# Side-chain chemistry at a nanobody interface with riboflavin synthase

This site on riboflavin synthase from Actinomycetes posed a mixed chemical problem. Leucine, valine and proline side chains lay alongside glycine-rich backbone and charges of both signs, so a binder had to cover nonpolar surface without leaving nearby polar groups unpaired. Variants of a nanobody (VHH) were tested against it, each built on and compared with the current lead. All structures and effects on binding were computed rather than measured.

Target sequence: MQGHIDGTATLLTVTPGGAWRVLRFSLPPEAAPLVTDKGSIAVDGVSLTVSAISPAEAPEQWFEVSLIPETLAATTLGGRAIGDRVNIETDILARHVERMLALRGVAEARA

Starting nanobody: QVQLVESGGGLVQPGRSLRLSCAASGYTVSRIAQAWYRQAPGKQRELVASINFEGSTNYADSVKGRFTISRDNGKNTVYLQMNSLKPEDTAVYYCNVQLLGYWGQGTQVTVSS

Residues are numbered sequentially along each chain, without an antibody numbering scheme, and all substitutions are in the binder. In the starting model, the binder's CDR1 loop lay against target G78 and G79, while CDR2 met target R80 and D84. CDR3 covered a nonpolar patch that included target L11, V14, P69 and L72.

## CDR2 and CDR3 around target R80–D84

The first candidate combined S50->P, N52->Q and G101->D, and was predicted to be very harmful. In CDR2, N52 had hydrogen-bonded to target D84 and S50 had grazed target A81, while G101 in CDR3 had lightly touched target P16 and R21. The variant could not be placed reliably. A longer amide may have missed D84, or proline may have distorted the backbone, but the effects were not separable.

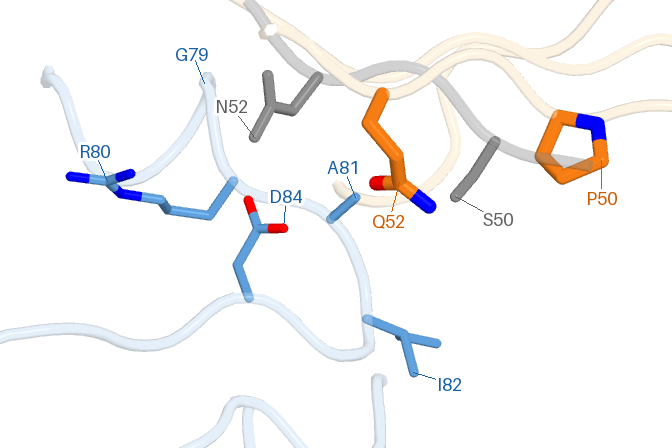
N52->Q and S50->P near target R80, A81 and D84, with old side chains in gray, new ones in orange and target residues in blue. In every panel, a dashed line is a polar contact in that particular model; the text goes by what most predictions agree on, which may be fewer bonds.

Q98->E, alone in CDR3, was predicted to be harmful. Q98 had rested against target A81 and I82 and hydrogen-bonded to the I82 backbone, whereas the variant had no dependable pose. Glutamate has nearly the same shape, which suggested that the cost came from exchanging a neutral amide for a charge beside nonpolar residues.

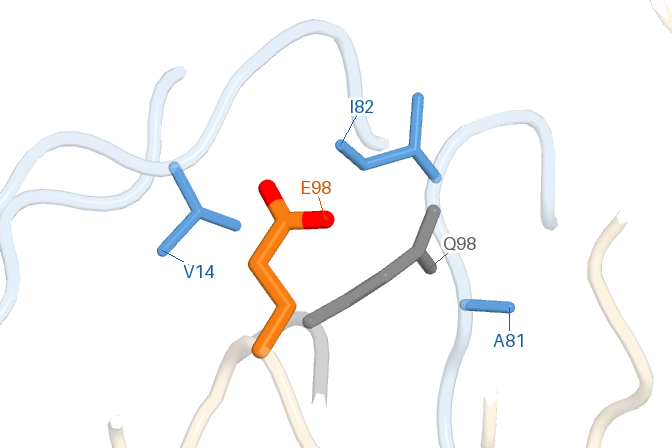
Q98->E beside target V14, A81 and I82.

## CDR3 on the nonpolar patch, and the neighboring loops

The prediction for S50->L, L99->E and L100->D was strongly harmful. Binder L99 had contacted target L11, V14, L72 and R80, and L100 had covered target P69 and L72 while its backbone bonded to target R21. No reliable complex emerged. Carboxylates are costly to strip of water and probably suited this patch poorly, although added bulk at position 50 could also have contributed.

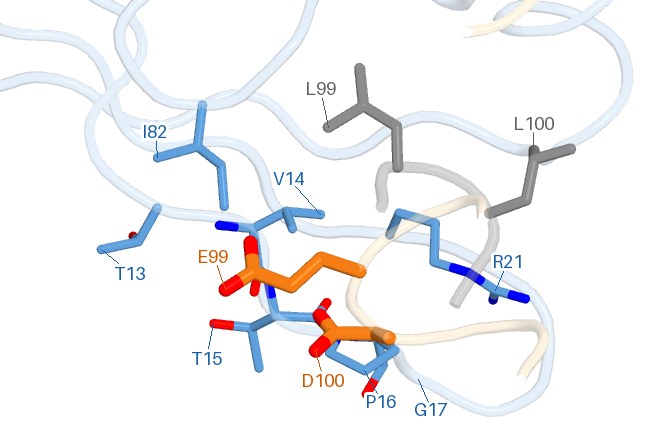
L99->E and L100->D, overlaid on the earlier pose, near target V14, P16 and R21.

Together, A33->P, N52->D and L99->A were predicted to do great harm. A33 in CDR1 had shared a backbone hydrogen bond with target G78, and proline lacks the amide hydrogen needed to donate such a bond. Aspartate at position 52 would have faced the like charge of target D84, and alanine at 99 would have covered less of the patch. With the variant's placement uncertain, each remained a possible cause.

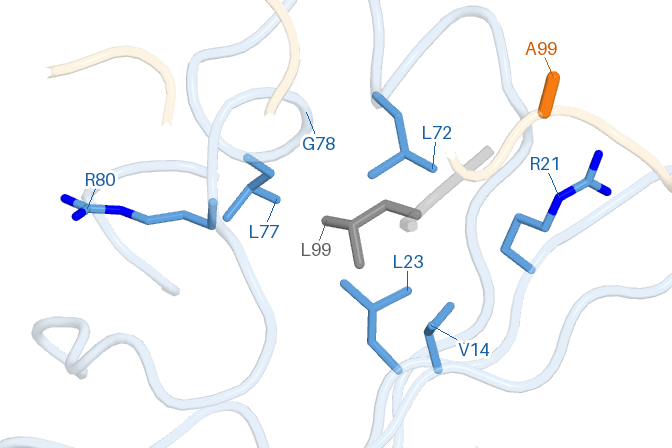
L99->A, overlaid on the earlier pose, among target V14, L23, L72 and R80.

A candidate carrying A33->G, S50->F and L99->I was also predicted to be very harmful. It removed the methyl group from a residue that had touched target G79 and A81, enlarged a small polar side chain near A81, and moved the branch point of residue 99. No trustworthy pose was available to distinguish among these, and the starting design remained the current lead.

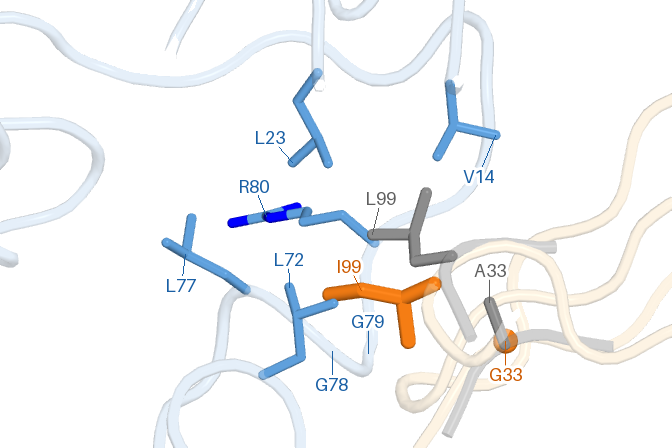
L99->I and A33->G, overlaid on the earlier pose, near target V14, L72, G78 and G79.

## The interface rim and target G78–G79

R31->S, N58->R and G101->Q were jointly predicted to be helpful. In CDR2, N58 had only brushed target I82, whereas R58 lay against target G83 and D84, hydrogen-bonding to the G83 backbone and forming a salt bridge with D84. Q101 settled against target V14, P16 and R21, where glycine had offered little. In CDR1, S31 gave up the bond from R31 to the backbone of target A73. The longer reach at 58 and 101 plausibly outweighed that loss, and all three substitutions were carried forward.

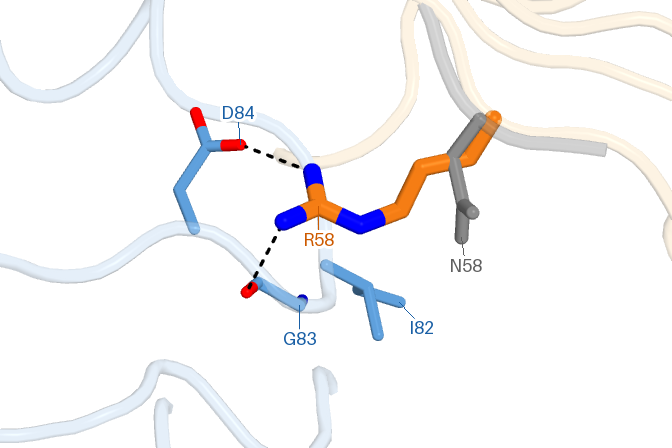
N58->R beside target I82, G83 and D84.

Next came I32->V in CDR1, which was predicted to be helpful and joined the current lead. Isoleucine had pressed against target G78, while the smaller valine only skimmed G78 and G79. The backbone bond between binder A33 and target G78 was also lost, so the contacts did not explain the gain.

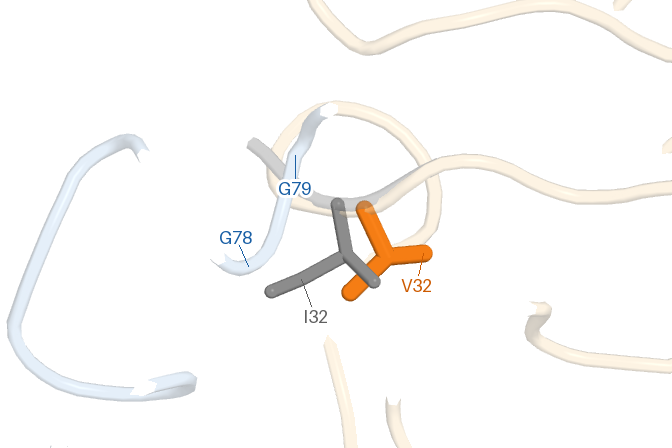
I32->V next to target G78 and G79.

F53->S in CDR2 was predicted to be harmless, with no clear benefit, and was not adopted. F53 had contacted target T76, G79 and R80. Serine kept the backbone bond to G79 and added hydrogen bonds to G79 and R80, and binder A33 regained its bond to target G78. However, binder N52, L99 and L100 lost packing against target D84, L72 and P69, respectively. Polar gains appeared to balance the lost packing.

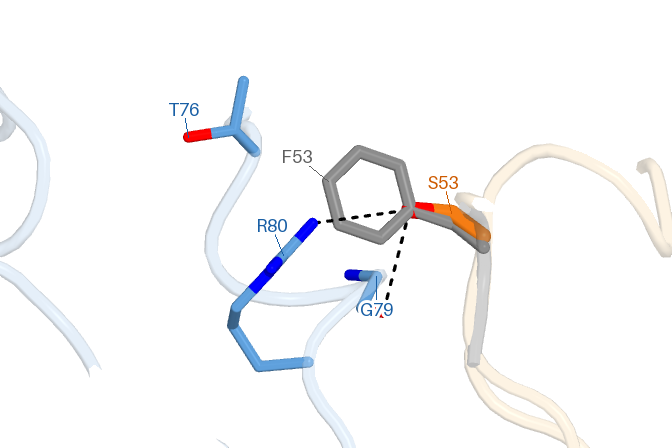
F53->S beside target T76, G79 and R80.

## The CDR2 polar contacts and CDR3 packing

The set N52->K, R58->E and Q101->N was predicted to be severely harmful. Binder N52 and R58 had both bonded to target D84, and Q101 had rested on target P16 and R21. The variant gave no credible pose. Repulsion between E58 and target D84 was a likely contributor, and the new lysine evidently did not compensate for the combined changes.

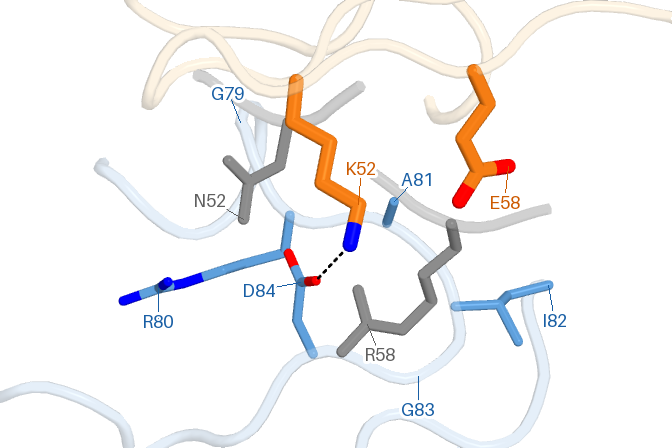
N52->K and R58->E near target R80, G83 and D84.

Combining S31->G, F53->S and L99->V was harmful in the prediction. In the current lead, L99 had reached target L11, V14, L23, L72 and R80, but valine fell short of L11 and V14. Position 31 stayed marginal, while binder A33 gained packing on target R80 and N52 lost it on target D84. Because F53->S alone had been neutral, reduced coverage of the patch was the likeliest cause, though it was not isolated.

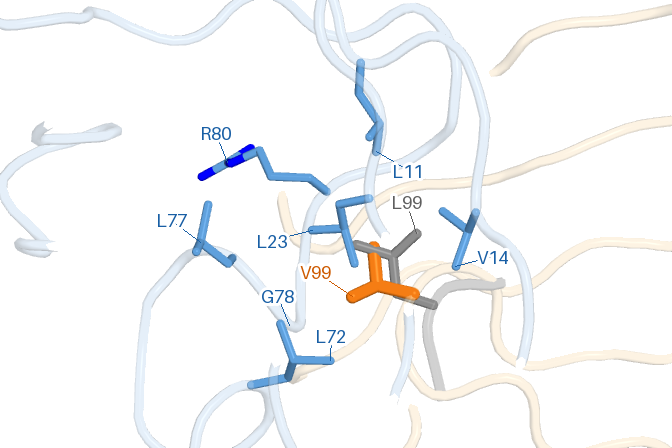
L99->V among target L11, V14, L23 and L72.

S31->P, R58->K and Q101->N made a candidate that was predicted to be harmful. Lysine kept the salt bridge to target D84 but lost the bond to the G83 backbone, perhaps because its single amino group could not span both partners as guanidinium did. The shorter N101 retained target P16 but lost R21, and binder L99 lost contact with target L23. P31, like serine, scarcely met the target.

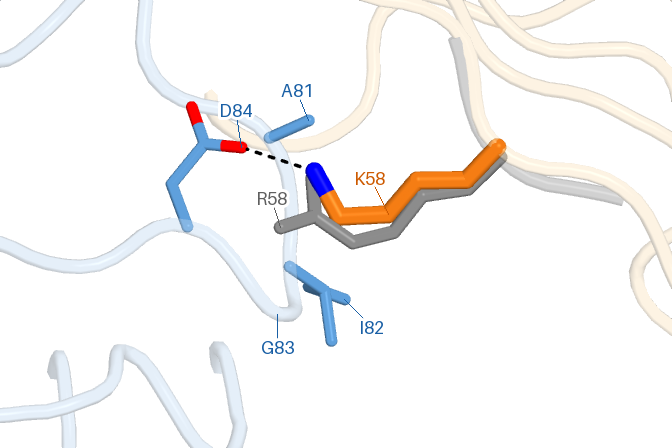
R58->K beside target I82, G83 and D84.

On its own, R58->I was predicted to be harmful. Isoleucine still lay against target G83 but formed neither the backbone hydrogen bond nor the salt bridge to target D84. This single substitution suggested that arginine contributed through its polar end, which packing alone did not replace.

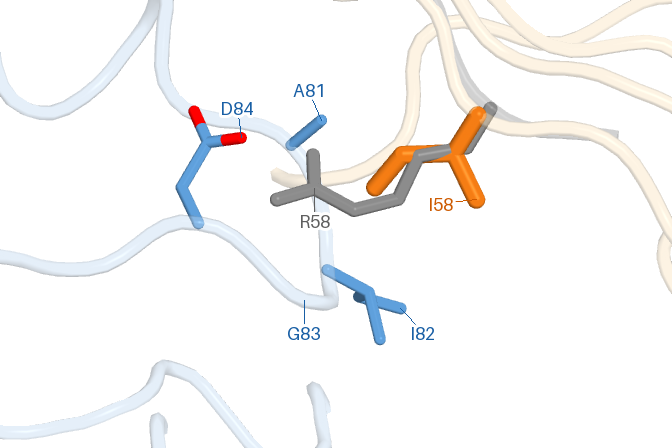
R58->I near target A81, G83 and D84.

## Backbone contacts along CDR1 and the flanks of CDR3

T28->D, V32->L and F53->S were predicted to be helpful as a group, and this candidate became the current lead. L32 made firmer contact with target G78 than valine had, and S53 added a hydrogen bond to the backbone of target G79. Binder A33 recovered its bond to G78 and its packing against G79, although Q98 lost target A81 and L99 lost target L72. D28 in CDR1, like threonine, made no persistent contact. A closer fit along the glycines may have explained the gain, but no one substitution could be credited.

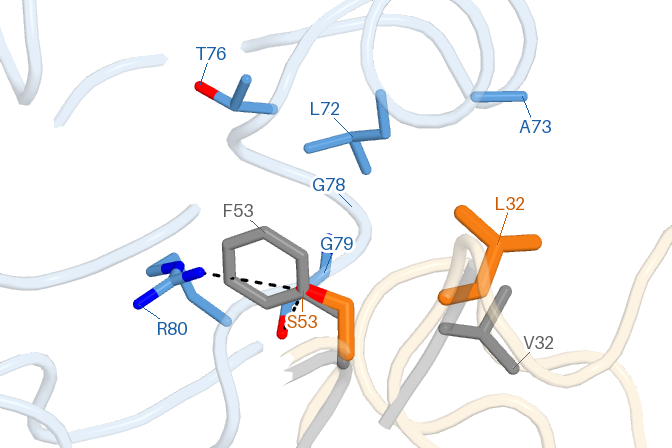
F53->S and V32->L near target T76, G78, G79 and R80.

For A33->R, R58->T and L100->I, the predicted effect was very harmful. A33 had sat close against target G78, G79 and A81, probably leaving too little room for arginine. Threonine lacked the reach and charge that R58 had brought to target D84, and isoleucine reshaped the side chain covering target P69 and L72. The variant could not be positioned with confidence, so these explanations were tentative.

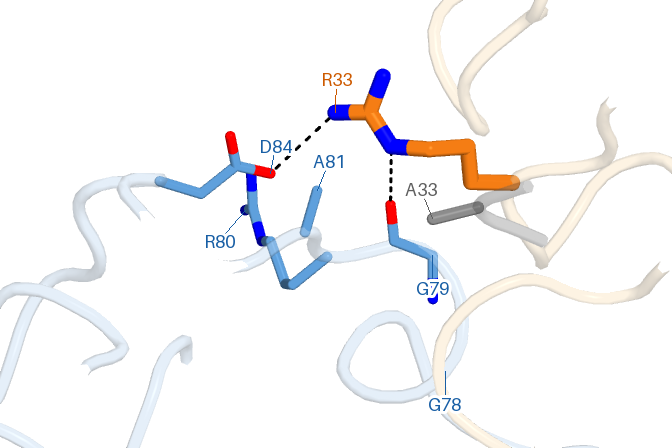
A33->R beside target G78, G79, R80 and A81.

Y102->W in CDR3 was predicted to be harmless but no improvement, leaving the current lead unchanged. Tyrosine had grazed target P69, and tryptophan made no lasting contact. Binder E54 and L100 gained packing against target R80 and A73, respectively, without evident benefit. Position 102 seemed too peripheral for a larger ring to matter.

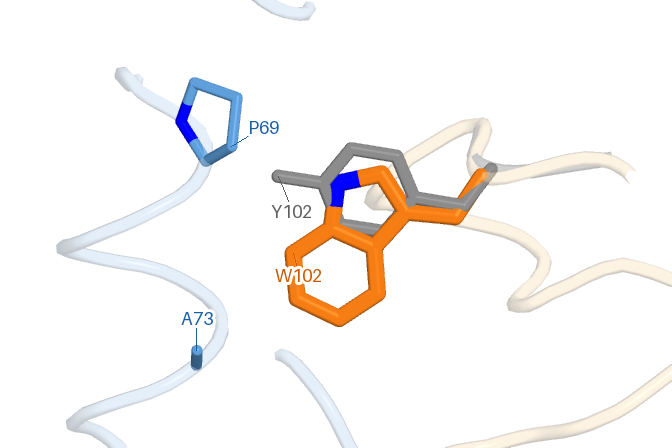
Y102->W near target P69 and A73.

The combination of A33->G, R58->N and Q98->E was predicted to be highly harmful. G33 kept the backbone bond to target G78 but lost packing against G79 and A81. N58 merely brushed target I82, giving up both G83 and D84, while binder N52 gained contact with target R80. E98 kept the I82 backbone bond and touched A81 and I82, so any cost there presumably came from its charge. The losses at 33 and 58 offered the most visible explanation.

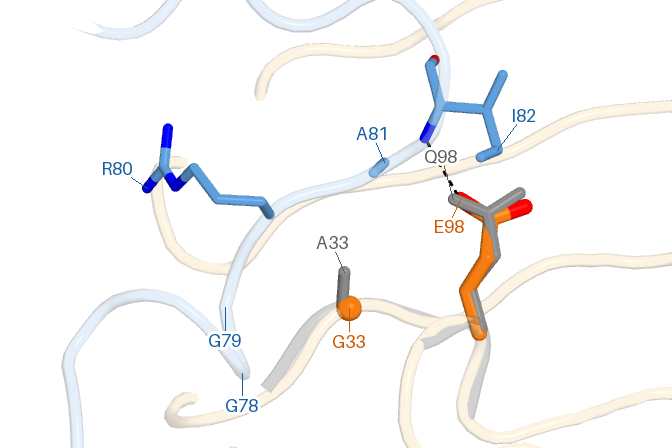
A33->G and Q98->E near target G78, G79, A81 and I82.

## The whole interface

The best design overall carried T28->D, R31->S, I32->L, F53->S, N58->R and G101->Q. Its predicted binding was far better than that of the starting nanobody, and its interface was modelled with confidence.

Final nanobody: QVQLVESGGGLVQPGRSLRLSCAASGYDVSSLAQAWYRQAPGKQRELVASINSEGSTRYADSVKGRFTISRDNGKNTVYLQMNSLKPEDTAVYYCNVQLLQYWGQGTQVTVSS

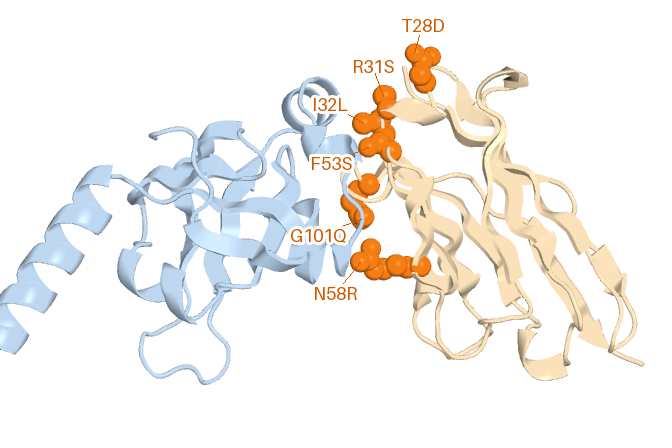
The whole final complex, with the target in pale blue, the binder in pale orange and side chains that differ from the start as orange spheres.

The predictions favored a binder that matched each part of the site separately. On the nonpolar patch, they favored leucine at binder positions 99 and 100, flanked by neutral glutamines at 98, for the backbone of target I82, and at 101, for target V14, P16 and R21. Along target G78 and G79, the preferred design used close backbone pairing from A33 and S53, with an aliphatic residue at 32, although phenylalanine also served at 53. At the charged loop, binder R58 and N52 engaged target D84, arginine also reached the G83 backbone, and binder E54 paired with target R80.

Single substitutions argued most directly against a nonpolar residue at 58 and an acid at 98. With less certainty, the combined substitutions argued against acidic, shorter or β-branched replacements for the CDR3 leucines, glycine, proline or arginine at 33, larger residues or proline at 50, and the other replacements tried for N52 and R58.